# Design review: a helical minibinder for a DUF4398 domain-containing protein

Target, a DUF4398 domain-containing protein: MNTLTAKKSIQKACSLKFAALALGSALILTGCAGDPPSEQMAVTQSAVNEAVSGGGNQYAPLETKSAQDKWTQAQTALNEKNYEKAKQLAEQAEWDARLATRKTQAAKADAALQDAQKSIQQIREEGMINGELQQKQNQRQQ

Starting binder, 84 residues: YRDRRKKDMREEYRRMMRKYEKLQAQLRTMAKTMRNNSNSSKGKKGKKKLIKLLIILILSKMILKKQMQETQEIMRPLRPRERA

In silico complex, binder last:
Amino acid sequence: MNTLTAKKSIQKACSLKFAALALGSALILTGCAGDPPSEQMAVTQSAVNEAVSGGGNQYAPLETKSAQDKWTQAQTALNEKNYEKAKQLAEQAEWDARLATRKTQAAKADAALQDAQKSIQQIREEGMINGELQQKQNQRQQ
Amino acid sequence: YRDRRKKDMREEYRRMMRKYEKLQAQLRTMAKTMRNNSNSSKGKKGKKKLIKLLIILILSKMILKKQMQETQEIMRPLRPRERA
């Protein structure tokens, strides 16, 4: 008696209407609360990891933080078996992470450009200073 | 949400394109400067510094071009999983 009662109680909490049918995969095929979004979760994890490892916390902190927060919320929803919410949050986290990566790489390119311009200007200023010293030495000899 | 992110991606693509154009212009300027100085005695140390800067800028340009191409792929309207 306890085995049958426990079986009914477990299924009652989640999918009472479907316990009467031998649907097997049918709940999964209906697609809503029945199947975990494992592909979206994997894609999002990869995108968030890329954003963080690429330096997103330094170069795109708002988008990286938003992606991490939504990724955490998606994992929480997944653990609660709220698969629709988990998928929506994971999709949002993916988009924020991809934006963070693009901003990060653009900022790195801009930093490299600024460093080159600064070094070129420093080289030009050193050349102007040396030229002045040589001109003063020539005036002394005259 | 997705439409807002696509708008943000278009804006970021435009920023990357402007940075790419600046990188190309700086590379042309450095290439002219290095050609003009090839016959002048500026010193081996200064020439090595310019070569290092040129390599860094070329690498930065290649990385940025890759990011722009990937952004265009993300913004394509017909992906099965997006149903756009």

The site runs mainly along a helical face of the target. At one end, target W95 and L99 lie among the charged side chains of D96, R98, R102 and K103. Further along, target A106, A109, L113, A116, I120 and I123 form a nonpolar strip bordered by D110 and S119. The binder lays two helices along this face. Below, target residues are labelled as such, and all others belong to the binder.

All structures and outcomes here are computed predictions, untested by experiment.

## Trial 1: M30→F

M30, in helix 1, rests against target I120. The complex with the binder bearing M30→F is predicted to be about as tight as the starting one.

F30 keeps that contact, while M9 loses touch with target R102. Either nonpolar side chain apparently serves here, and the starting design is retained.

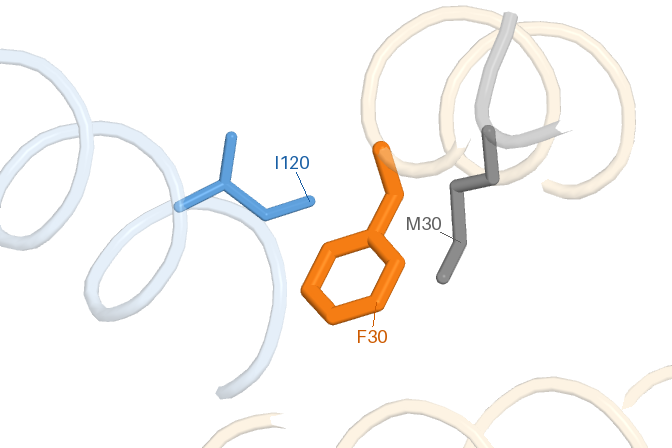
M30→F beside target I120, with the old side chain in gray, the new one in orange and the target in blue. Only one of the repeated predictions is pictured each time, with dashes for its possible hydrogen bonds; the text goes by what most predictions agree on, which may be fewer bonds.

## Trial 2: L57→F and T71→Q

In helix 2, L57 lies against target L113 and A116, and T71 hydrogen-bonds to target R102. The model suggests that L57→F with T71→Q leaves affinity lower than before.

The variant cannot be placed reliably on the target. The ring may crowd the strip, or glutamine may be too long for the hydrogen bond. Neither substitution is kept.

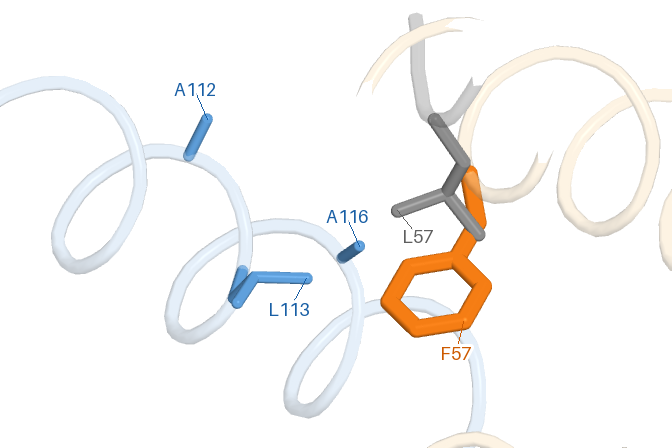
L57→F with target A112, L113 and A116.

## Trial 3: G46→R

G46, in helix 2, has no lasting contact with the target. Relative to the best design so far, G46→R is predicted to bind better.

R46 lies against target I123 and forms a salt bridge with target E126. Arginine plausibly extends the interface, its aliphatic stem covering the strip while its charged tip reaches the acid beyond. Elsewhere, L57 gains target A112, and E70 approaches the like-charged target E50. R46 is carried forward.

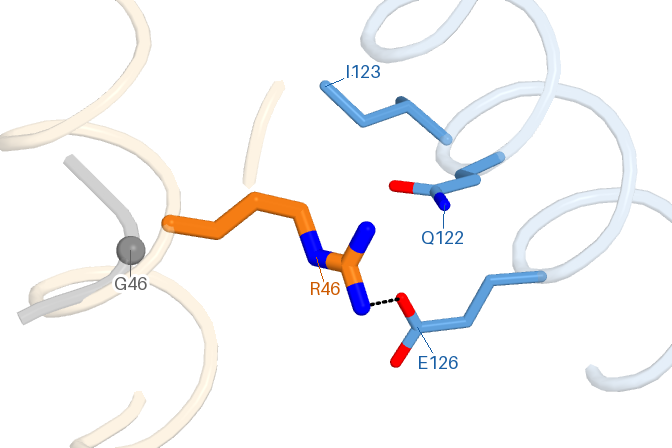
G46→R with target Q122, I123 and E126, the old binder superimposed on the new pose.

## Trial 4: M30→P and R46→I

M30 touches target I120, and R46 engages target I123 and E126. Relative to the best design so far, M30→P with R46→I seems, in the model, to strongly disfavor complex formation.

No dependable binding arrangement emerges. Proline may disrupt helix 1, and isoleucine cannot form the salt bridge, so either could be responsible. Both are dropped.

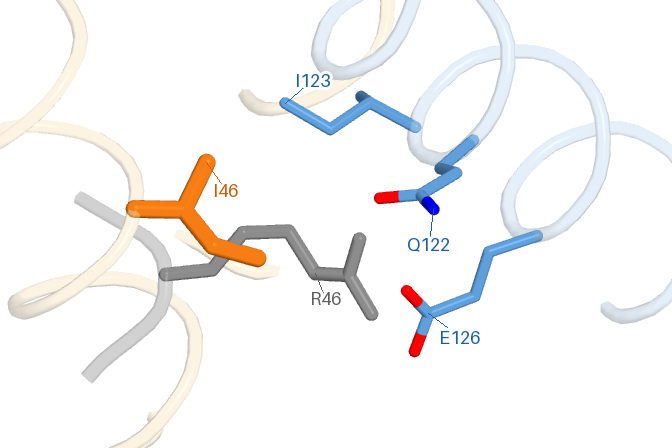
R46→I with target Q122, I123 and E126, the variant superimposed on the earlier pose.

## Trial 5: K49→T and E70→Q

In helix 2, K49 grazes target S119, while E70 forms a salt bridge with target R102 near target E50. Versus the best design so far, K49→T with E70→Q is expected to bind worse.

T49 meets target I123, Q70 has no steady partner, and the binder shifts. M16 gains target A106, A109 and D110, but K6 leaves target W95 and E12 leaves target L99. The shift may account for the decline, though it cannot be assigned to either substitution. Neither is kept.

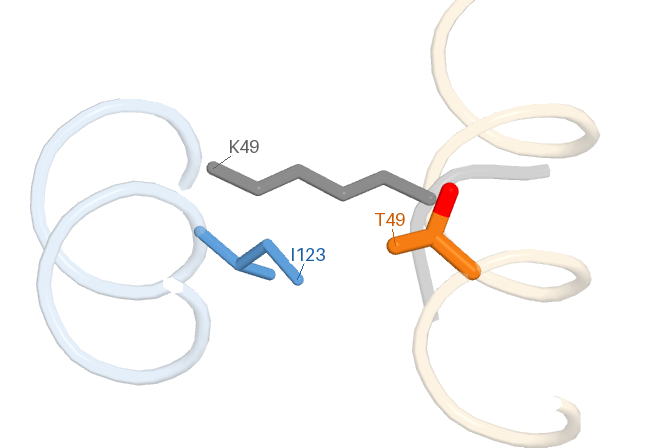
K49→T with target I123, the old binder superimposed on the new pose.

## Trial 6: E70→I and I74→A

E70 pairs with target R102, and I74, a turn further along helix 2, sits against target W95 and R98. For the variant with E70→I and I74→A, predicted affinity falls sharply.

Its placement is uncertain. Alanine probably leaves target W95 less covered, while isoleucine at 70 brings a nonpolar group into charged surroundings. These effects cannot be separated, and both substitutions are dropped.

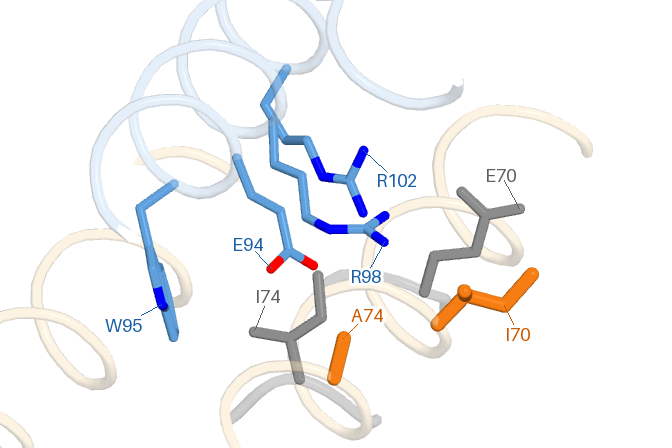
I74→A and E70→I with target E94, W95, R98 and R102, the variant superimposed on the earlier pose.

## Trial 7: L50→K and L53→N

In helix 2, L50 contacts target I123, and L53 contacts target A116 and S119. The complex with the binder bearing L50→K and L53→N is predicted to be much looser than with the best design so far.

The model settles on no clear pose. Making both neighboring leucines polar may remove too much cover from the strip, although this does not show that each change is harmful alone. The pair is not kept.

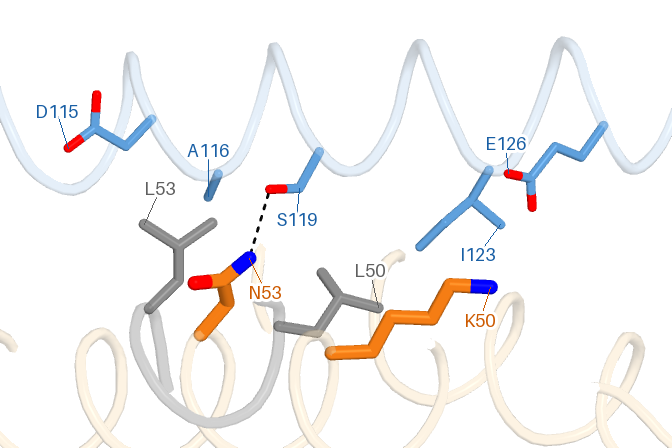
L53→N and L50→K with target D115, A116, S119, I123 and E126.

## Trial 8: R2→F and R15→F

In helix 1, R2 forms a salt bridge with target E91 and leans on target W95, while R15 sits near the like-charged target K103. The model suggests that R2→F with R15→F leaves affinity higher than before.

F2 nestles against target E91, Q92 and W95, and F15 covers target A106. Added nonpolar contact and relief of charge repulsion may together outweigh the lost salt bridge. Both are carried forward, with their separate contributions unknown.

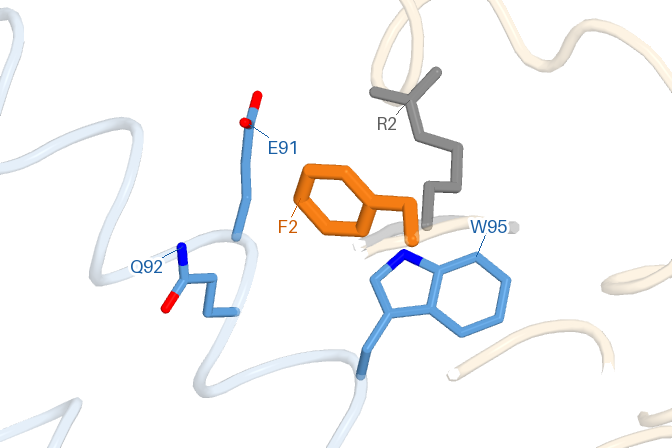
R2→F with target E91, Q92 and W95.

## Trial 9: L53→N and E70→R

L53 now touches target A116, and E70 retains its salt bridge with target R102. Relative to the best design so far, L53→N with E70→R probably binds better, according to the model.

N53 stays against target A116 and hydrogen-bonds to target S119. R70 pairs with target E50, despite lying near the positive target R98 and R102. Q26, T29 and L57 gain contact with target A116, I120 and L113, respectively.

The new polar pairings may seat the binder better along the strip, and both substitutions are carried forward. That N53 is accommodated here casts suspicion on L50→K in trial 7, though the surrounding sequence differs.

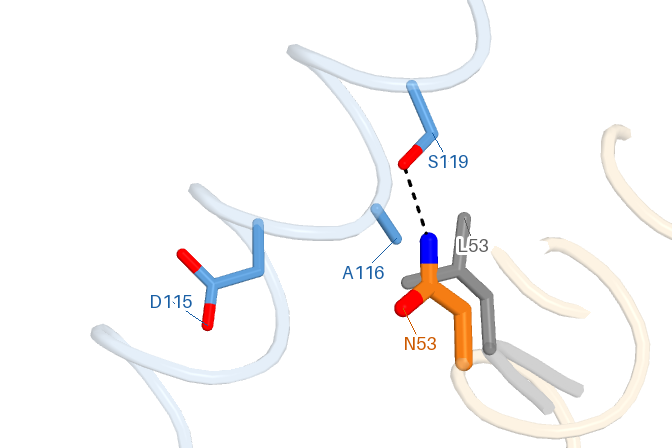
L53→N with target D115, A116 and S119.

## Trial 10: F2→W and K19→R

In helix 1, F2 contacts target E91, Q92 and W95, and K19 forms a salt bridge with target D110. Relative to the best design so far, F2→W with K19→R is predicted to disfavor complex formation.

Both new residues keep the same partners. However, K6, D8 and F15 lose target W95, L99 and A106, respectively, and R5 nears the positive target K70. The larger side chains may displace helix 1. Neither is kept.

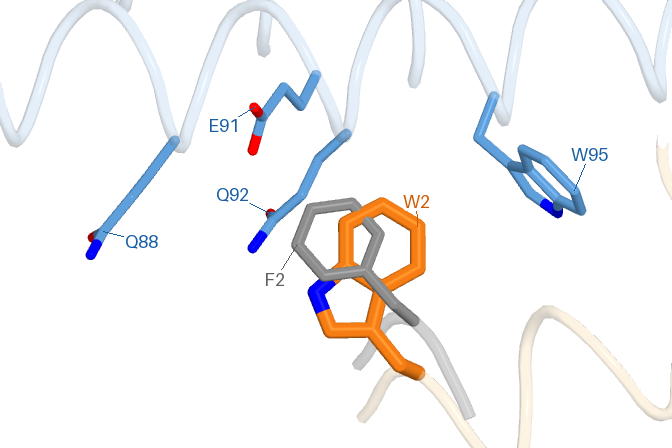
F2→W with target Q88, E91, Q92 and W95.

## Trial 11: P77→E

P77, late in helix 2, makes no persistent target contact. Versus the best design so far, P77→E is computed to bind far worse.

E77 also has no steady partner. K6 and E12 lose target W95 and L99, Q26 trades target A116 for target Q117, and L64 gains target A109. These changes do not readily explain so large a decline; proline may help shape the end of the helix. P77 stays.

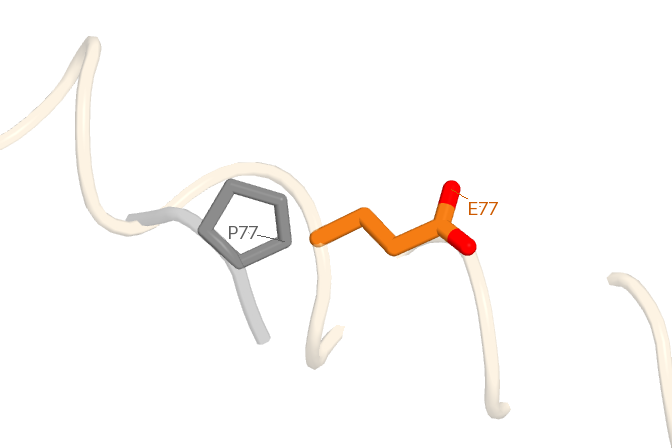
P77→E, with no target residue close enough to be drawn.

## Trial 12: M9→F and L64→F

M9, in helix 1, fits among target W95, R98, L99 and R102, and L64, in helix 2, touches target Q105. For the variant with M9→F and L64→F, predicted affinity falls steeply.

F9 keeps those neighbors except target R102, and F64 moves onto target A106, A109 and D110. M16 and Q26 gain contacts, but Y1 no longer lies against target K70, F2 loses target E91 and Q92, and R5 approaches target K70. One or both rings may pry the binder's N-terminus out of position. Both are dropped.

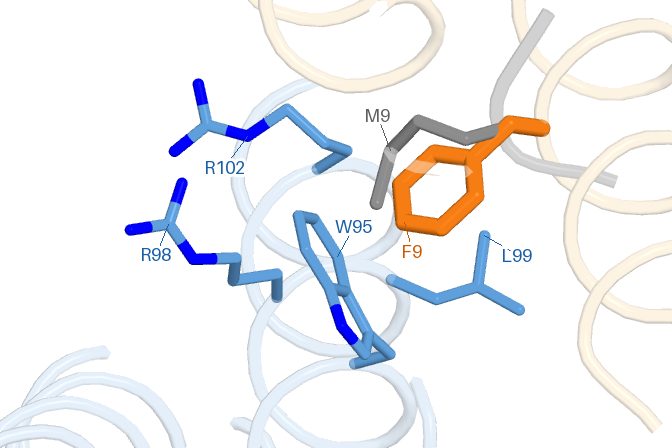
M9→F with target W95, R98, L99 and R102.

## Trial 13: K52→R and N53→T

In helix 2, K52 has no regular target partner, while N53 touches target A116 and hydrogen-bonds to target S119. The complex with the binder bearing K52→R and N53→T is predicted to be looser than with the best design so far.

R52 remains unengaged, and T53 keeps target A116 without the hydrogen bond. L57 and L64 lose target L113 and Q105, respectively. Threonine may be too short to reach the serine, although its effect is not isolated. Neither substitution is kept.

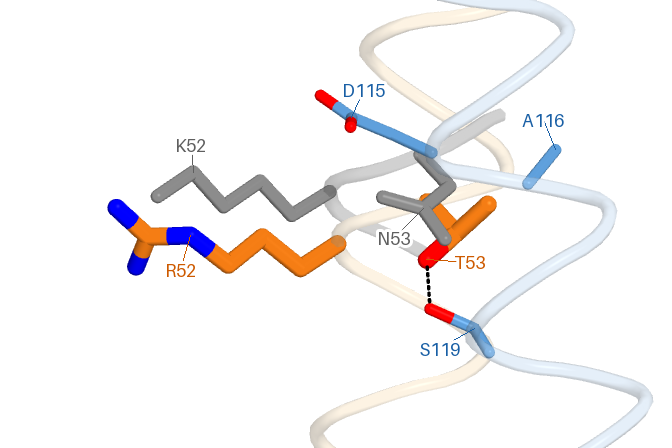
N53→T and K52→R with target D115, A116 and S119.

## Trial 14: I74→D

I74 rests on target W95 and R98. The model suggests that I74→D leaves affinity lower than before.

D74 still touches target W95 and forms salt bridges with target R98 and R102. T33 gains target I120, while L57 and L64 again lose target L113 and Q105. The ion pairs apparently do not repay the loss of nonpolar bulk, a reading consistent with the alanine in trial 6. I74 stays.

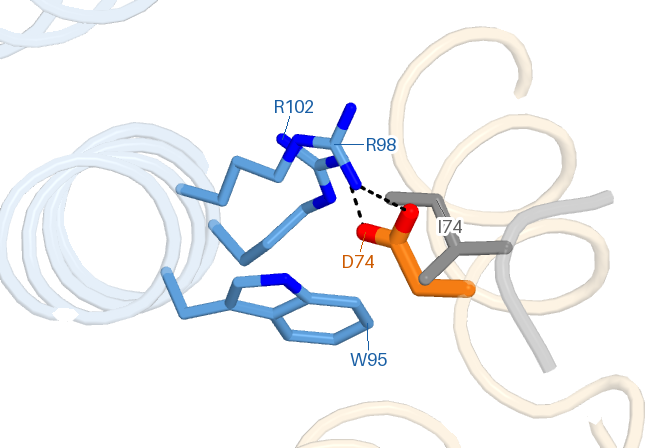
I74→D with target W95, R98 and R102, the old binder superimposed on the new pose.

## Trial 15: N39→R and Q67→E

N39, in the loop between the helices, has no stable target contact. Q67, in helix 2, hydrogen-bonds to target R102 and touches target Q105. Relative to the best design so far, N39→R with Q67→E is predicted to bind much worse.

R39 finds no partner. E67 keeps target Q105 and forms a salt bridge with target R102, but lies near target E50. Repulsion between the acids may outweigh the bridge, though the loop substitution could also contribute. Both are dropped.

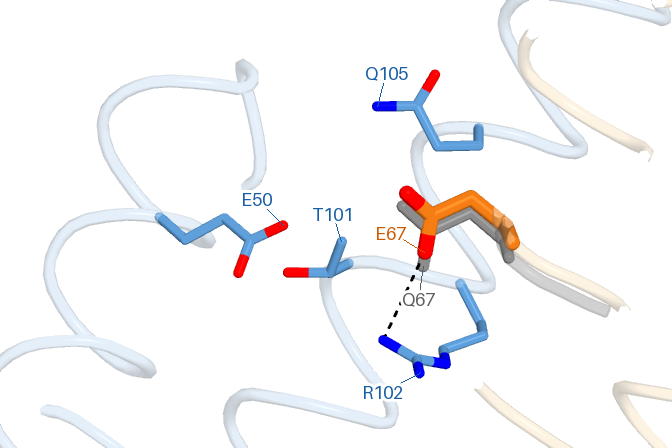
Q67→E with target E50, T101, R102 and Q105.

## Trial 16: R4→E and P77→E

Neither R4, in helix 1, nor P77 contacts the target consistently. Relative to the best design so far, R4→E with P77→E seems, in the model, to greatly disfavor complex formation.

Neither glutamate engages the target, yet Y1, F2 and K6 lose their packing against target K70, Q92 and W95, respectively. The effect appears indirect, and trial 11 suggests that P77→E alone could suffice. Neither is kept.

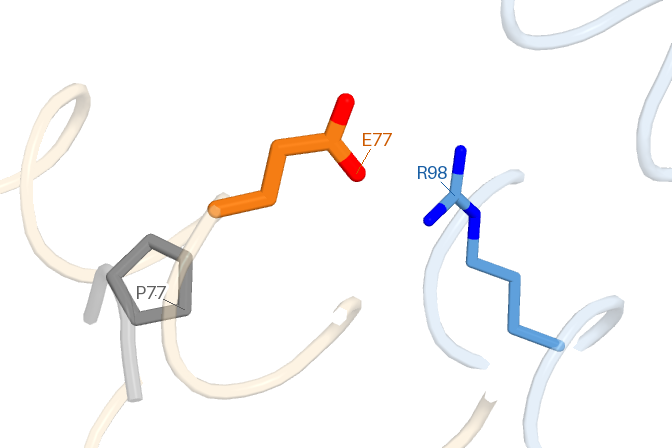
P77→E with target R98.

## The best design and what the target favors

The best design comes from trial 9 and carries R2→F, R15→F, G46→R, L53→N and E70→R. It is predicted to bind far better than the starting design, with a confidently modelled interface.

Final binder: YFDRRKKDMREEYRFMMRKYEKLQAQLRTMAKTMRNNSNSSKGKKRKKKLIKNLIILILSKMILKKQMQRTQEIMRPLRPRERA

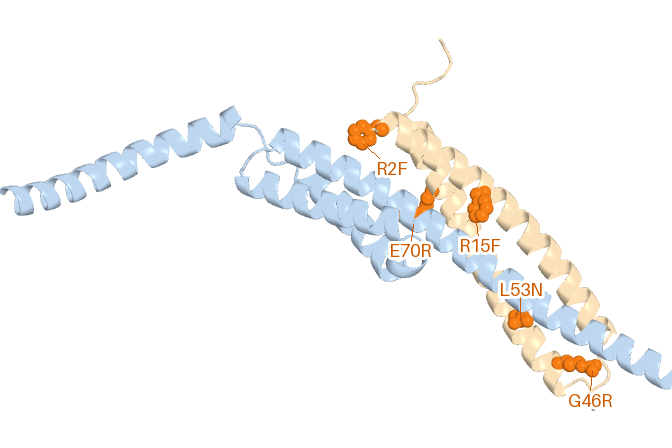
The final complex, with the target in pale blue, the binder in pale orange and the side chains that differ from the start as orange spheres.

The predictions favor nonpolar cover of the appropriate size along the whole site. F2, M9 and I74 surround target W95, F15 covers target A106, and L23, M30, L50 and L57 follow the strip from target L113 to I123. Position 30 accepts methionine or phenylalanine.

At the margins, they favor polar side chains that reach a specific partner. The clearest case is arginine at 46, facing target E126. Asparagine at 53 and arginine at 70, facing target S119 and E50, are supported as a pair. The best design also retains K19 against target D110, and neutral hydrogen-bonding residues at 67 and 71 against target R102.

The predictions argue against aspartate at 74 and glutamate in place of P77. With less certainty, because the substitutions came in pairs, they also disfavor extra bulk at 2, 9, 57 and 64, proline at 30, lysine at 50 and glutamate at 67. Target R98 and R102 look like natural partners for acids, but neither variant that adds a salt bridge there improves predicted binding.